# Tuning a minibinder against a PadR domain

The target is a PadR N-terminal domain-containing protein, from a family of transcription regulators.

Target sequence: MSPIDLIILGQLKKEPMSAYELTKFVEHICVKKWLKVGTPTIYQNLKKLSSKGYLSTSAVKEGNMPEKVIYTLTESGSEYLLELMDQFSENPGKIYFDFNAFVFNLDLVDKGTGLEMLRNLRQFFYSGKRDVGEDIASFPNVPVGPESIMRQYELLFDSLIQWVDELIEKYLEDEKLPKGSSRLNTEVK

Starting 67-residue binder: SKEEIKERIEELEAEMKELQKKIDKLYEEMKKNPGSGGSTKSWLLFFDLYNKYLAALREYRRLVAEQ

Predicted starting complex, target first:
Amino acid sequence: MSPIDLIILGQLKKEPMSAYELTKFVEHICVKKWLKVGTPTIYQNLKKLSSKGYLSTSAVKEGNMPEKVIYTLTESGSEYLLELMDQFSENPGKIYFDFNAFVFNLDLVDKGTGLEMLRNLRQFFYSGKRDVGEDIASFPNVPVGPESIMRQYELLFDSLIQWVDELIEKYLEDEKLPKGSSRLNTEVK
Amino acid sequence: SKEEIKERIEELEAEMKELQKKIDKLYEEMKKNPGSGGSTKSWLLFFDLYNKYLAALREYRRLVAEQ
């Protein structure tokens, strides 16, 4: 089940369009920043959705514009769109952070090194918070969904900053952590 | 009138072309500076411009279909 398929179907529900227009749309919304996606090849997704009967194509010449192939949702495509909306709302998936692998192994480094690493992580979250900003009110044509994704990331970074600050405090107070002479605490065998 | 419809179609074609140029320029800037401090504003600006483009496209298609 592909979240990029839902993005494609959603855009085609708003307006039929060409593969080129969809590709530019997907690239402009920077899906890799807020969706876990592997490949950016829209054409393969369009081909698959068409072969399943969810999309139809037509060659269209609109006024003075060049002829292009326009994708349109079929009735079954609209039903599938709703099915995917239900599926993702009911089973949103798990929330994972790759940096948890670092946190899991925090006791393998000396306290000074671990503190430096935690401060790097905090700085990353702080930079992320600054990046998401909140000038949303100055853009009246932004729908509530995309707008809310930006707010979601703002709240997420706030929570991650709070969490890492609490971790740093506990880490500094932990007297059980080795105070080694090297950055890595592993025993020499 | 048909003359008024034809004039409106031409206005919409010019508007869509201008919006497409702004969107293309924004896209090229995003490619040059991925993840820099302006990325959130660029994302919101894209949605604003794109929805203006869609509104124009929808009206254009309606008027062309009436011809």

The largely helical site includes a hydrophobic surface formed by the target's Phe25, Ile29, Trp34, Pro146 and Met150, with polar residues such as Gln11 and Glu15 to one side. The binder presents two helices and their connecting loop.

Every structure and binding outcome here is computed, not measured. Each variant is compared with the parent, the best design so far.

## p.Leu45Ile/p.Phe46Trp

What do a leucine isomer and a larger ring do in the second helix? Predicted binding is essentially unchanged, and the parent stays. Binder Ile45 still rests on target Phe139, while binder Trp46 keeps the old ring's contacts with target Phe25, His28 and Ile29. Both positions seem to allow some hydrophobic variety.

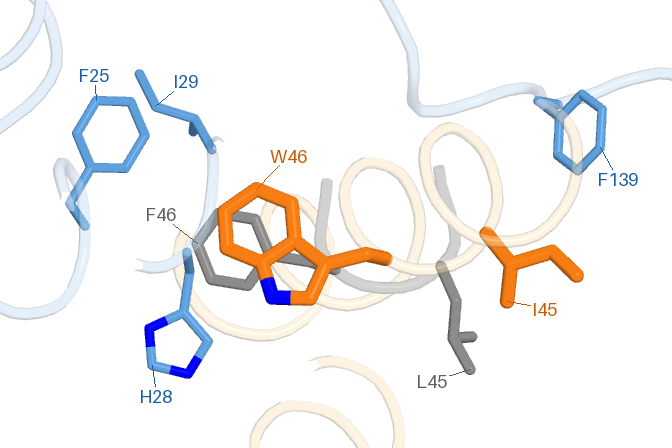
p.Leu45Ile/p.Phe46Trp beside target Phe25, His28, Ile29 and Phe139, with old side chains gray, new ones orange and target residues blue. The close-ups each come from a single predicted structure, whose polar contacts are dashed; the text follows the consensus of the predictions, so the two can differ.

## p.Glu13Ala/p.Ser36Tyr/p.Arg61Phe

How does a less polar trio fare? It ranks far worse, with no reliable modelled pose. Binder Glu13 and Ser36 only graze the target in the parent, but Arg61 forms salt bridges with target Glu15 and Glu62. Phenylalanine cannot pair with these acids, making it the likeliest cause.

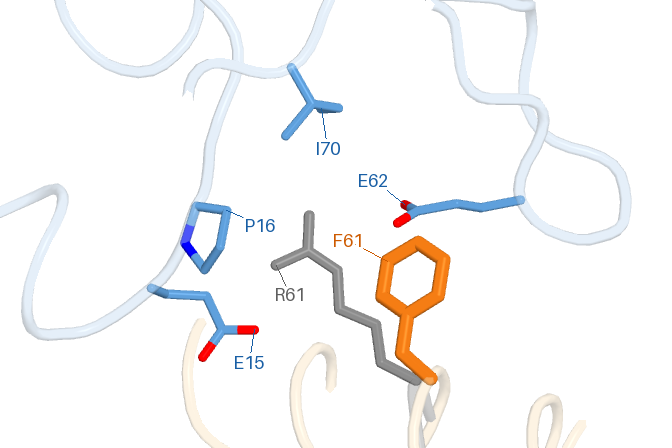
p.Arg61Phe near target Glu15, Pro16 and Glu62.

## p.Phe46Asp/p.Asp48Pro/p.Arg58His

What happens when the second helix takes these substitutions? By the model, the variant is far less likely to bind, and its placement is uncertain. Binder Asp46 puts charge where a ring meets target Phe25 and Ile29. Proline may distort the helix where binder Asp48 hydrogen-bonds to target Asn141, and binder His58 is a poor substitute for arginine's salt bridge to target Glu15.

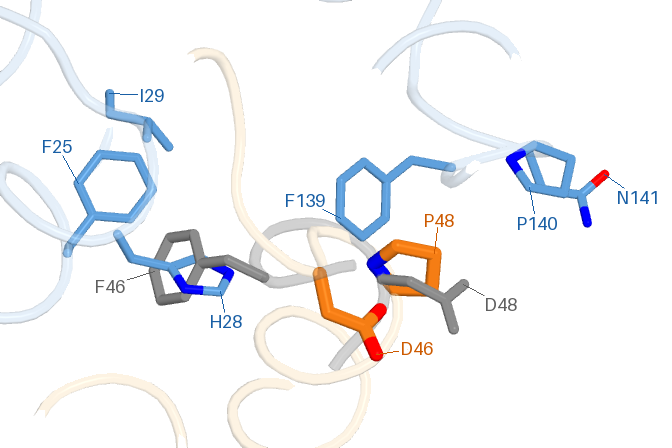
p.Phe46Asp/p.Asp48Pro near target Phe25, Ile29 and Asn141.

## p.Asp24Arg/p.Leu45Asn

What follows from a charge reversal and a new amide? The variant scores far below the parent and has no dependable pose. Binder Asp24, in the first helix, pairs with target Lys24, which would probably repel arginine. Binder Asn45 also offers target Phe139 a poorer hydrophobic partner than leucine or isoleucine.

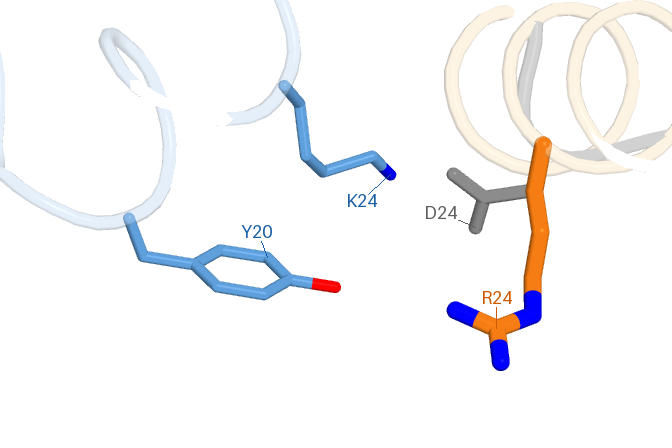
p.Asp24Arg near target Tyr20 and Lys24.

## p.Ser36Pro/p.Gly37Met

What do proline and methionine bring to the loop? Predicted binding is improved, and this variant becomes the parent. The old residues merely brush target Asp131. Now binder Pro36 lies against target Gly128 and Phe157, and binder Met37 reaches target Val132, Met150 and Tyr153. The pair probably helps by covering more hydrophobic surface, and proline may also stiffen the loop.

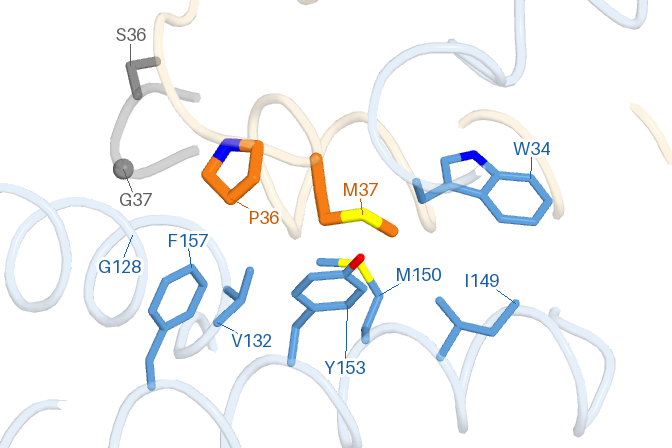
p.Ser36Pro/p.Gly37Met near target Val132, Met150, Tyr153 and Phe157.

## p.Gly38Tyr/p.Leu45Ile/p.Tyr50Trp

How does added aromatic bulk compare? It ranks about level, so the parent is kept. Binder Tyr38 gains packing on target Cys30 and Lys33, and Ile45 stays on target Phe139. Binder Trp50 preserves tyrosine's hydrogen bond to target Gln11 and contact with Phe25, adding Met17. Losses elsewhere, including binder Thr40's bond to the target Asp131 backbone, may offset these gains.

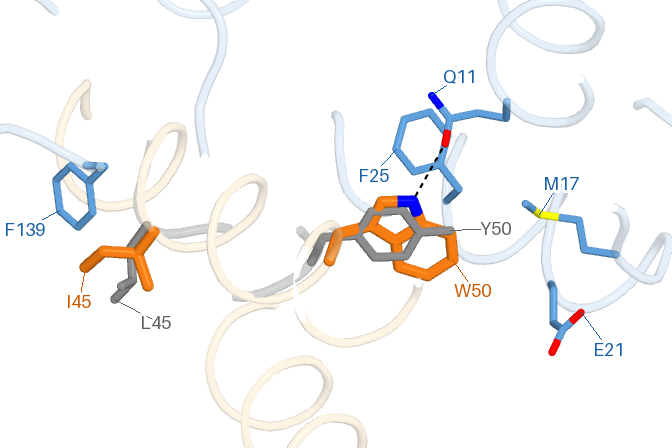
p.Leu45Ile/p.Tyr50Trp near target Gln11, Met17, Phe25 and Phe139.

## p.Asn33Phe/p.Tyr50Pro/p.Arg61Ile

What comes of making these positions nonpolar? The result is far inferior by the score, without a trustworthy pose. Binder Pro50 can supply neither a ring for target Phe25 nor a bond to Gln11, and may bend the helix. Binder Ile61 gives up the charge facing target Glu15 and Glu62. The role of the loop substitution cannot be separated out.

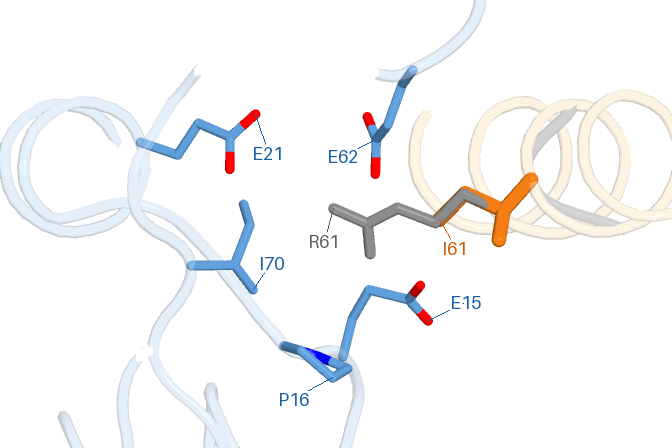
p.Arg61Ile near target Glu15, Pro16 and Glu62.

## p.Asn33Ile/p.Tyr50Phe/p.Leu57Met

What if binder position 50 keeps its ring without the hydroxyl, alongside other substitutions? Predicted binding is greatly reduced. Binder Phe50 touches target Met17 and Phe25 but cannot hydrogen-bond to Gln11. Binder Ile33 loses the backbone bond to target Lys33, while binder Met57 remains peripheral. The missing bonds may matter, though neither is tested alone.

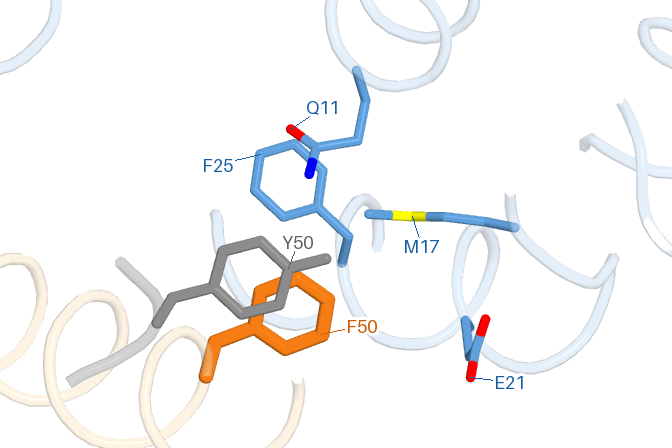
p.Tyr50Phe near target Gln11, Met17 and Phe25.

## p.Met37Ala/p.Trp43Asn/p.Asp48Val

How does the model treat these substitutions at the center of the interface? The variant ranks far worse and cannot be placed with confidence. Binder Met37 and Trp43 both cover target Met150, with Trp43 also meeting target Trp34 and Pro146, so shrinking them probably hollows out the core. Binder Val48 also lacks aspartate's polar group for target Asn141.

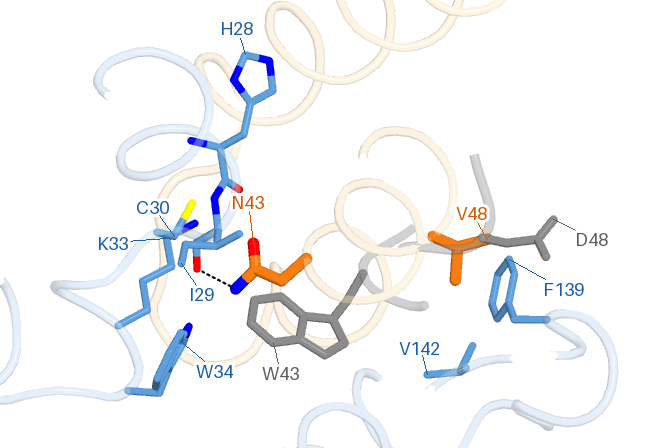
p.Trp43Asn/p.Asp48Val near target Ile29, Trp34 and Phe139.

## p.Asp48Met/p.Leu57Gln

What does this exchange of polarities do? The variant scores far below the parent. Binder Met48 loses the hydrogen bonds to target Asn141 and only skims Pro140 and Val142. Binder position 57 makes little contact before or after, which points toward position 48, although binder Tyr50's bond to target Gln11 also disappears.

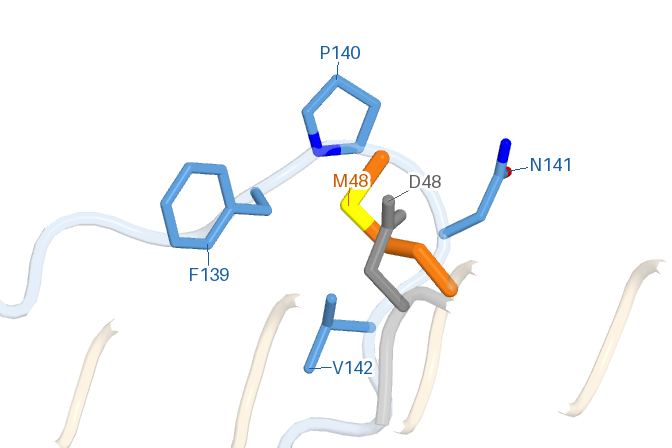
p.Asp48Met near target Pro140, Asn141 and Val142.

## p.Gly35Ala/p.Trp43Thr/p.Tyr50His

Where do a loop alanine and two smaller side chains leave the design? It is less likely to bind, by the model. Binder Ala35 gains a backbone bond to target Lys33, but binder Thr43 keeps only Met150 among tryptophan's target partners. Binder His50 retains target Phe25 without bonding to Gln11. The lost contacts plausibly outweigh the new one.

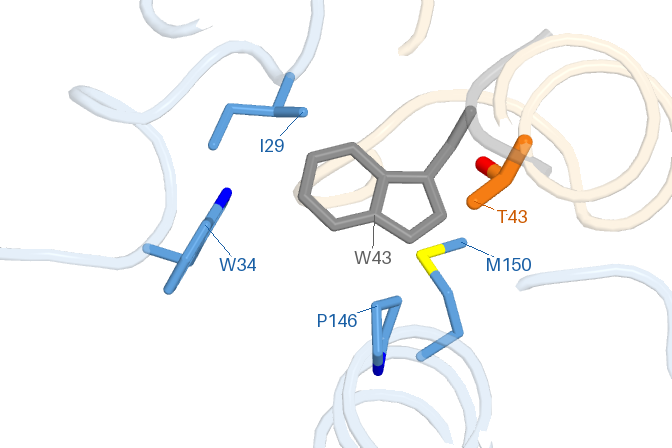
p.Trp43Thr near target Trp34, Pro146 and Met150.

## p.Lys41Phe/p.Phe47His/p.Asp48Leu

What is the effect of moving polarity around the second helix? Predicted binding is sharply reduced, and no pose is convincing. Binder His47 brings a more polar ring to target Ile29, Val142 and Pro146, while binder Leu48 cannot make side-chain hydrogen bonds to target Asn141. Binder Phe41 replaces a lysine lying on target Glu134 and Phe139. Any of these could contribute.

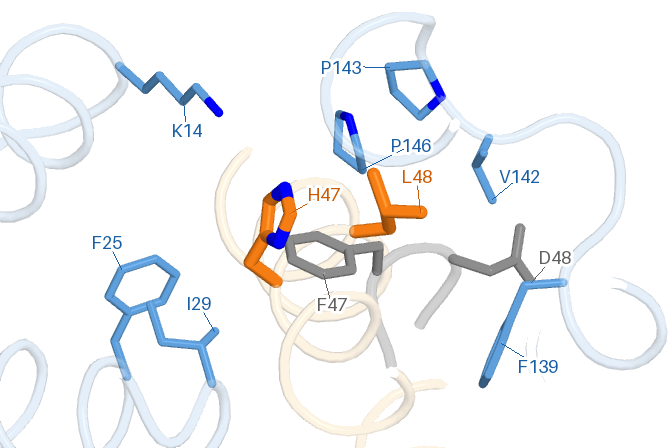
p.Phe47His/p.Asp48Leu near target Ile29, Val142 and Pro146.

## p.Glu13Arg/p.Pro36Tyr/p.Leu57Val

How does a loop tyrosine fare with these companions? The variant ranks worse. Binder Tyr36 extends proline's contacts to target Phe124, Asp131 and Tyr153, binder Val57 meets target Glu15, and binder Arg13 finds no stable partner. These contacts do not explain the decline, though binder Tyr50 does lose its bond to target Gln11.

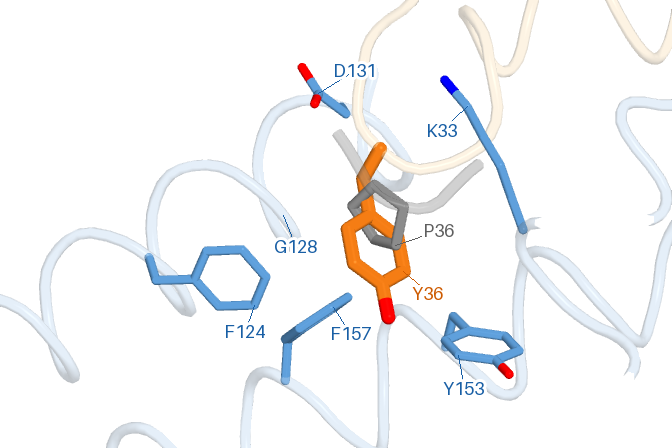
p.Pro36Tyr near target Phe124, Asp131, Tyr153 and Phe157.

## p.Asn33Leu/p.Phe46Leu

What does leucine do at these positions? The variant is inferior by the score. Binder Leu46 holds onto target His28 but loses Phe25 and Ile29, which both phenylalanine and tryptophan reach, suggesting that a large ring fits better. Binder Leu33 also drops the backbone bond to target Lys33.

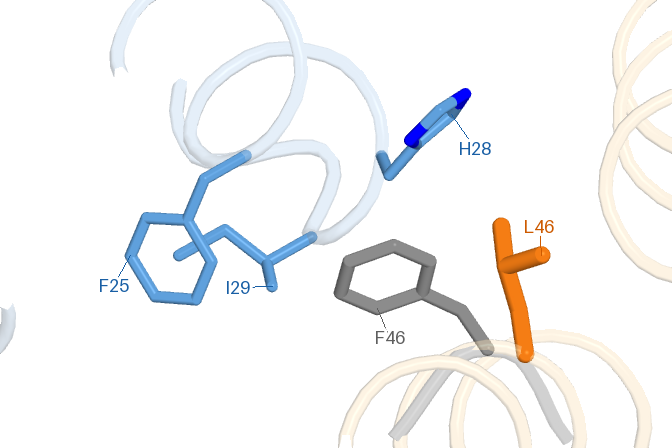
p.Phe46Leu near target Phe25, His28 and Ile29.

## p.Ile23Gln/p.Ser39Gln/p.Tyr50Trp

How does tryptophan fare beside two glutamines? This variant scores above the parent and replaces it. Binder Trp50 again keeps the bond to target Gln11 and adds Met17, while binder Tyr53 gains a hydrogen bond to target Glu21. Binder Gln23 loosens contact with target His28, and binder Gln39 stays marginal. Since Trp50 and these gains also appear in a variant that ranks level, the credit belongs to the combination.

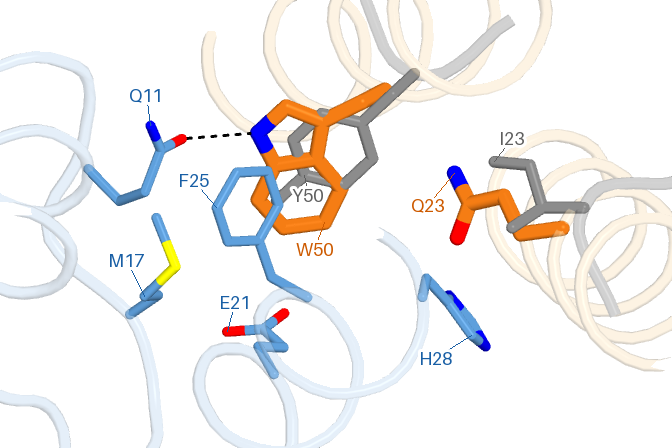
p.Ile23Gln/p.Tyr50Trp near target Gln11, Met17, Phe25 and His28.

## What this target wants

The best design carries p.Ile23Gln/p.Ser36Pro/p.Gly37Met/p.Ser39Gln/p.Tyr50Trp and ranks far better than the start, with a confidently predicted interface.

Its sequence: SKEEIKERIEELEAEMKELQKKQDKLYEEMKKNPGPMGQTKSWLLFFDLWNKYLAALREYRRLVAEQ

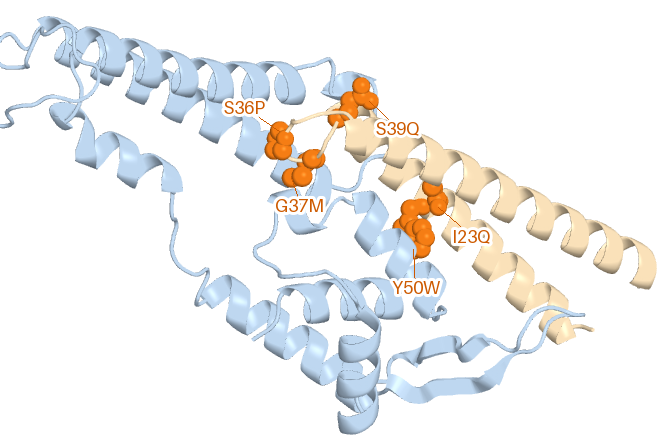
The final complex, with the target pale blue, the binder pale orange and the substituted side chains as orange spheres.

The predictions favor a broad hydrophobic core: binder Trp43 on target Trp34, Pro146 and Met150, aromatic rings at binder positions 46 and 47 on target Phe25 and Ile29, and leucine or isoleucine at binder position 45 on target Phe139. Binder Pro36 and Met37 extend this core toward target Tyr153 and Phe157.

At the rim, they favor a ring at binder position 50 that can hydrogen-bond to target Gln11, binder Arg58 and Arg61 facing target Glu15, and binder Asp24 facing target Lys24. Binder Asn33 and Asp48 also look worth keeping, although Asp48's bonds to target Asn141 are not evident in the final model.

They disfavor shrinking the core or making it polar, putting proline in the second helix, and removing complementary charges. Because every variant combines substitutions, these preferences for individual positions remain inferences.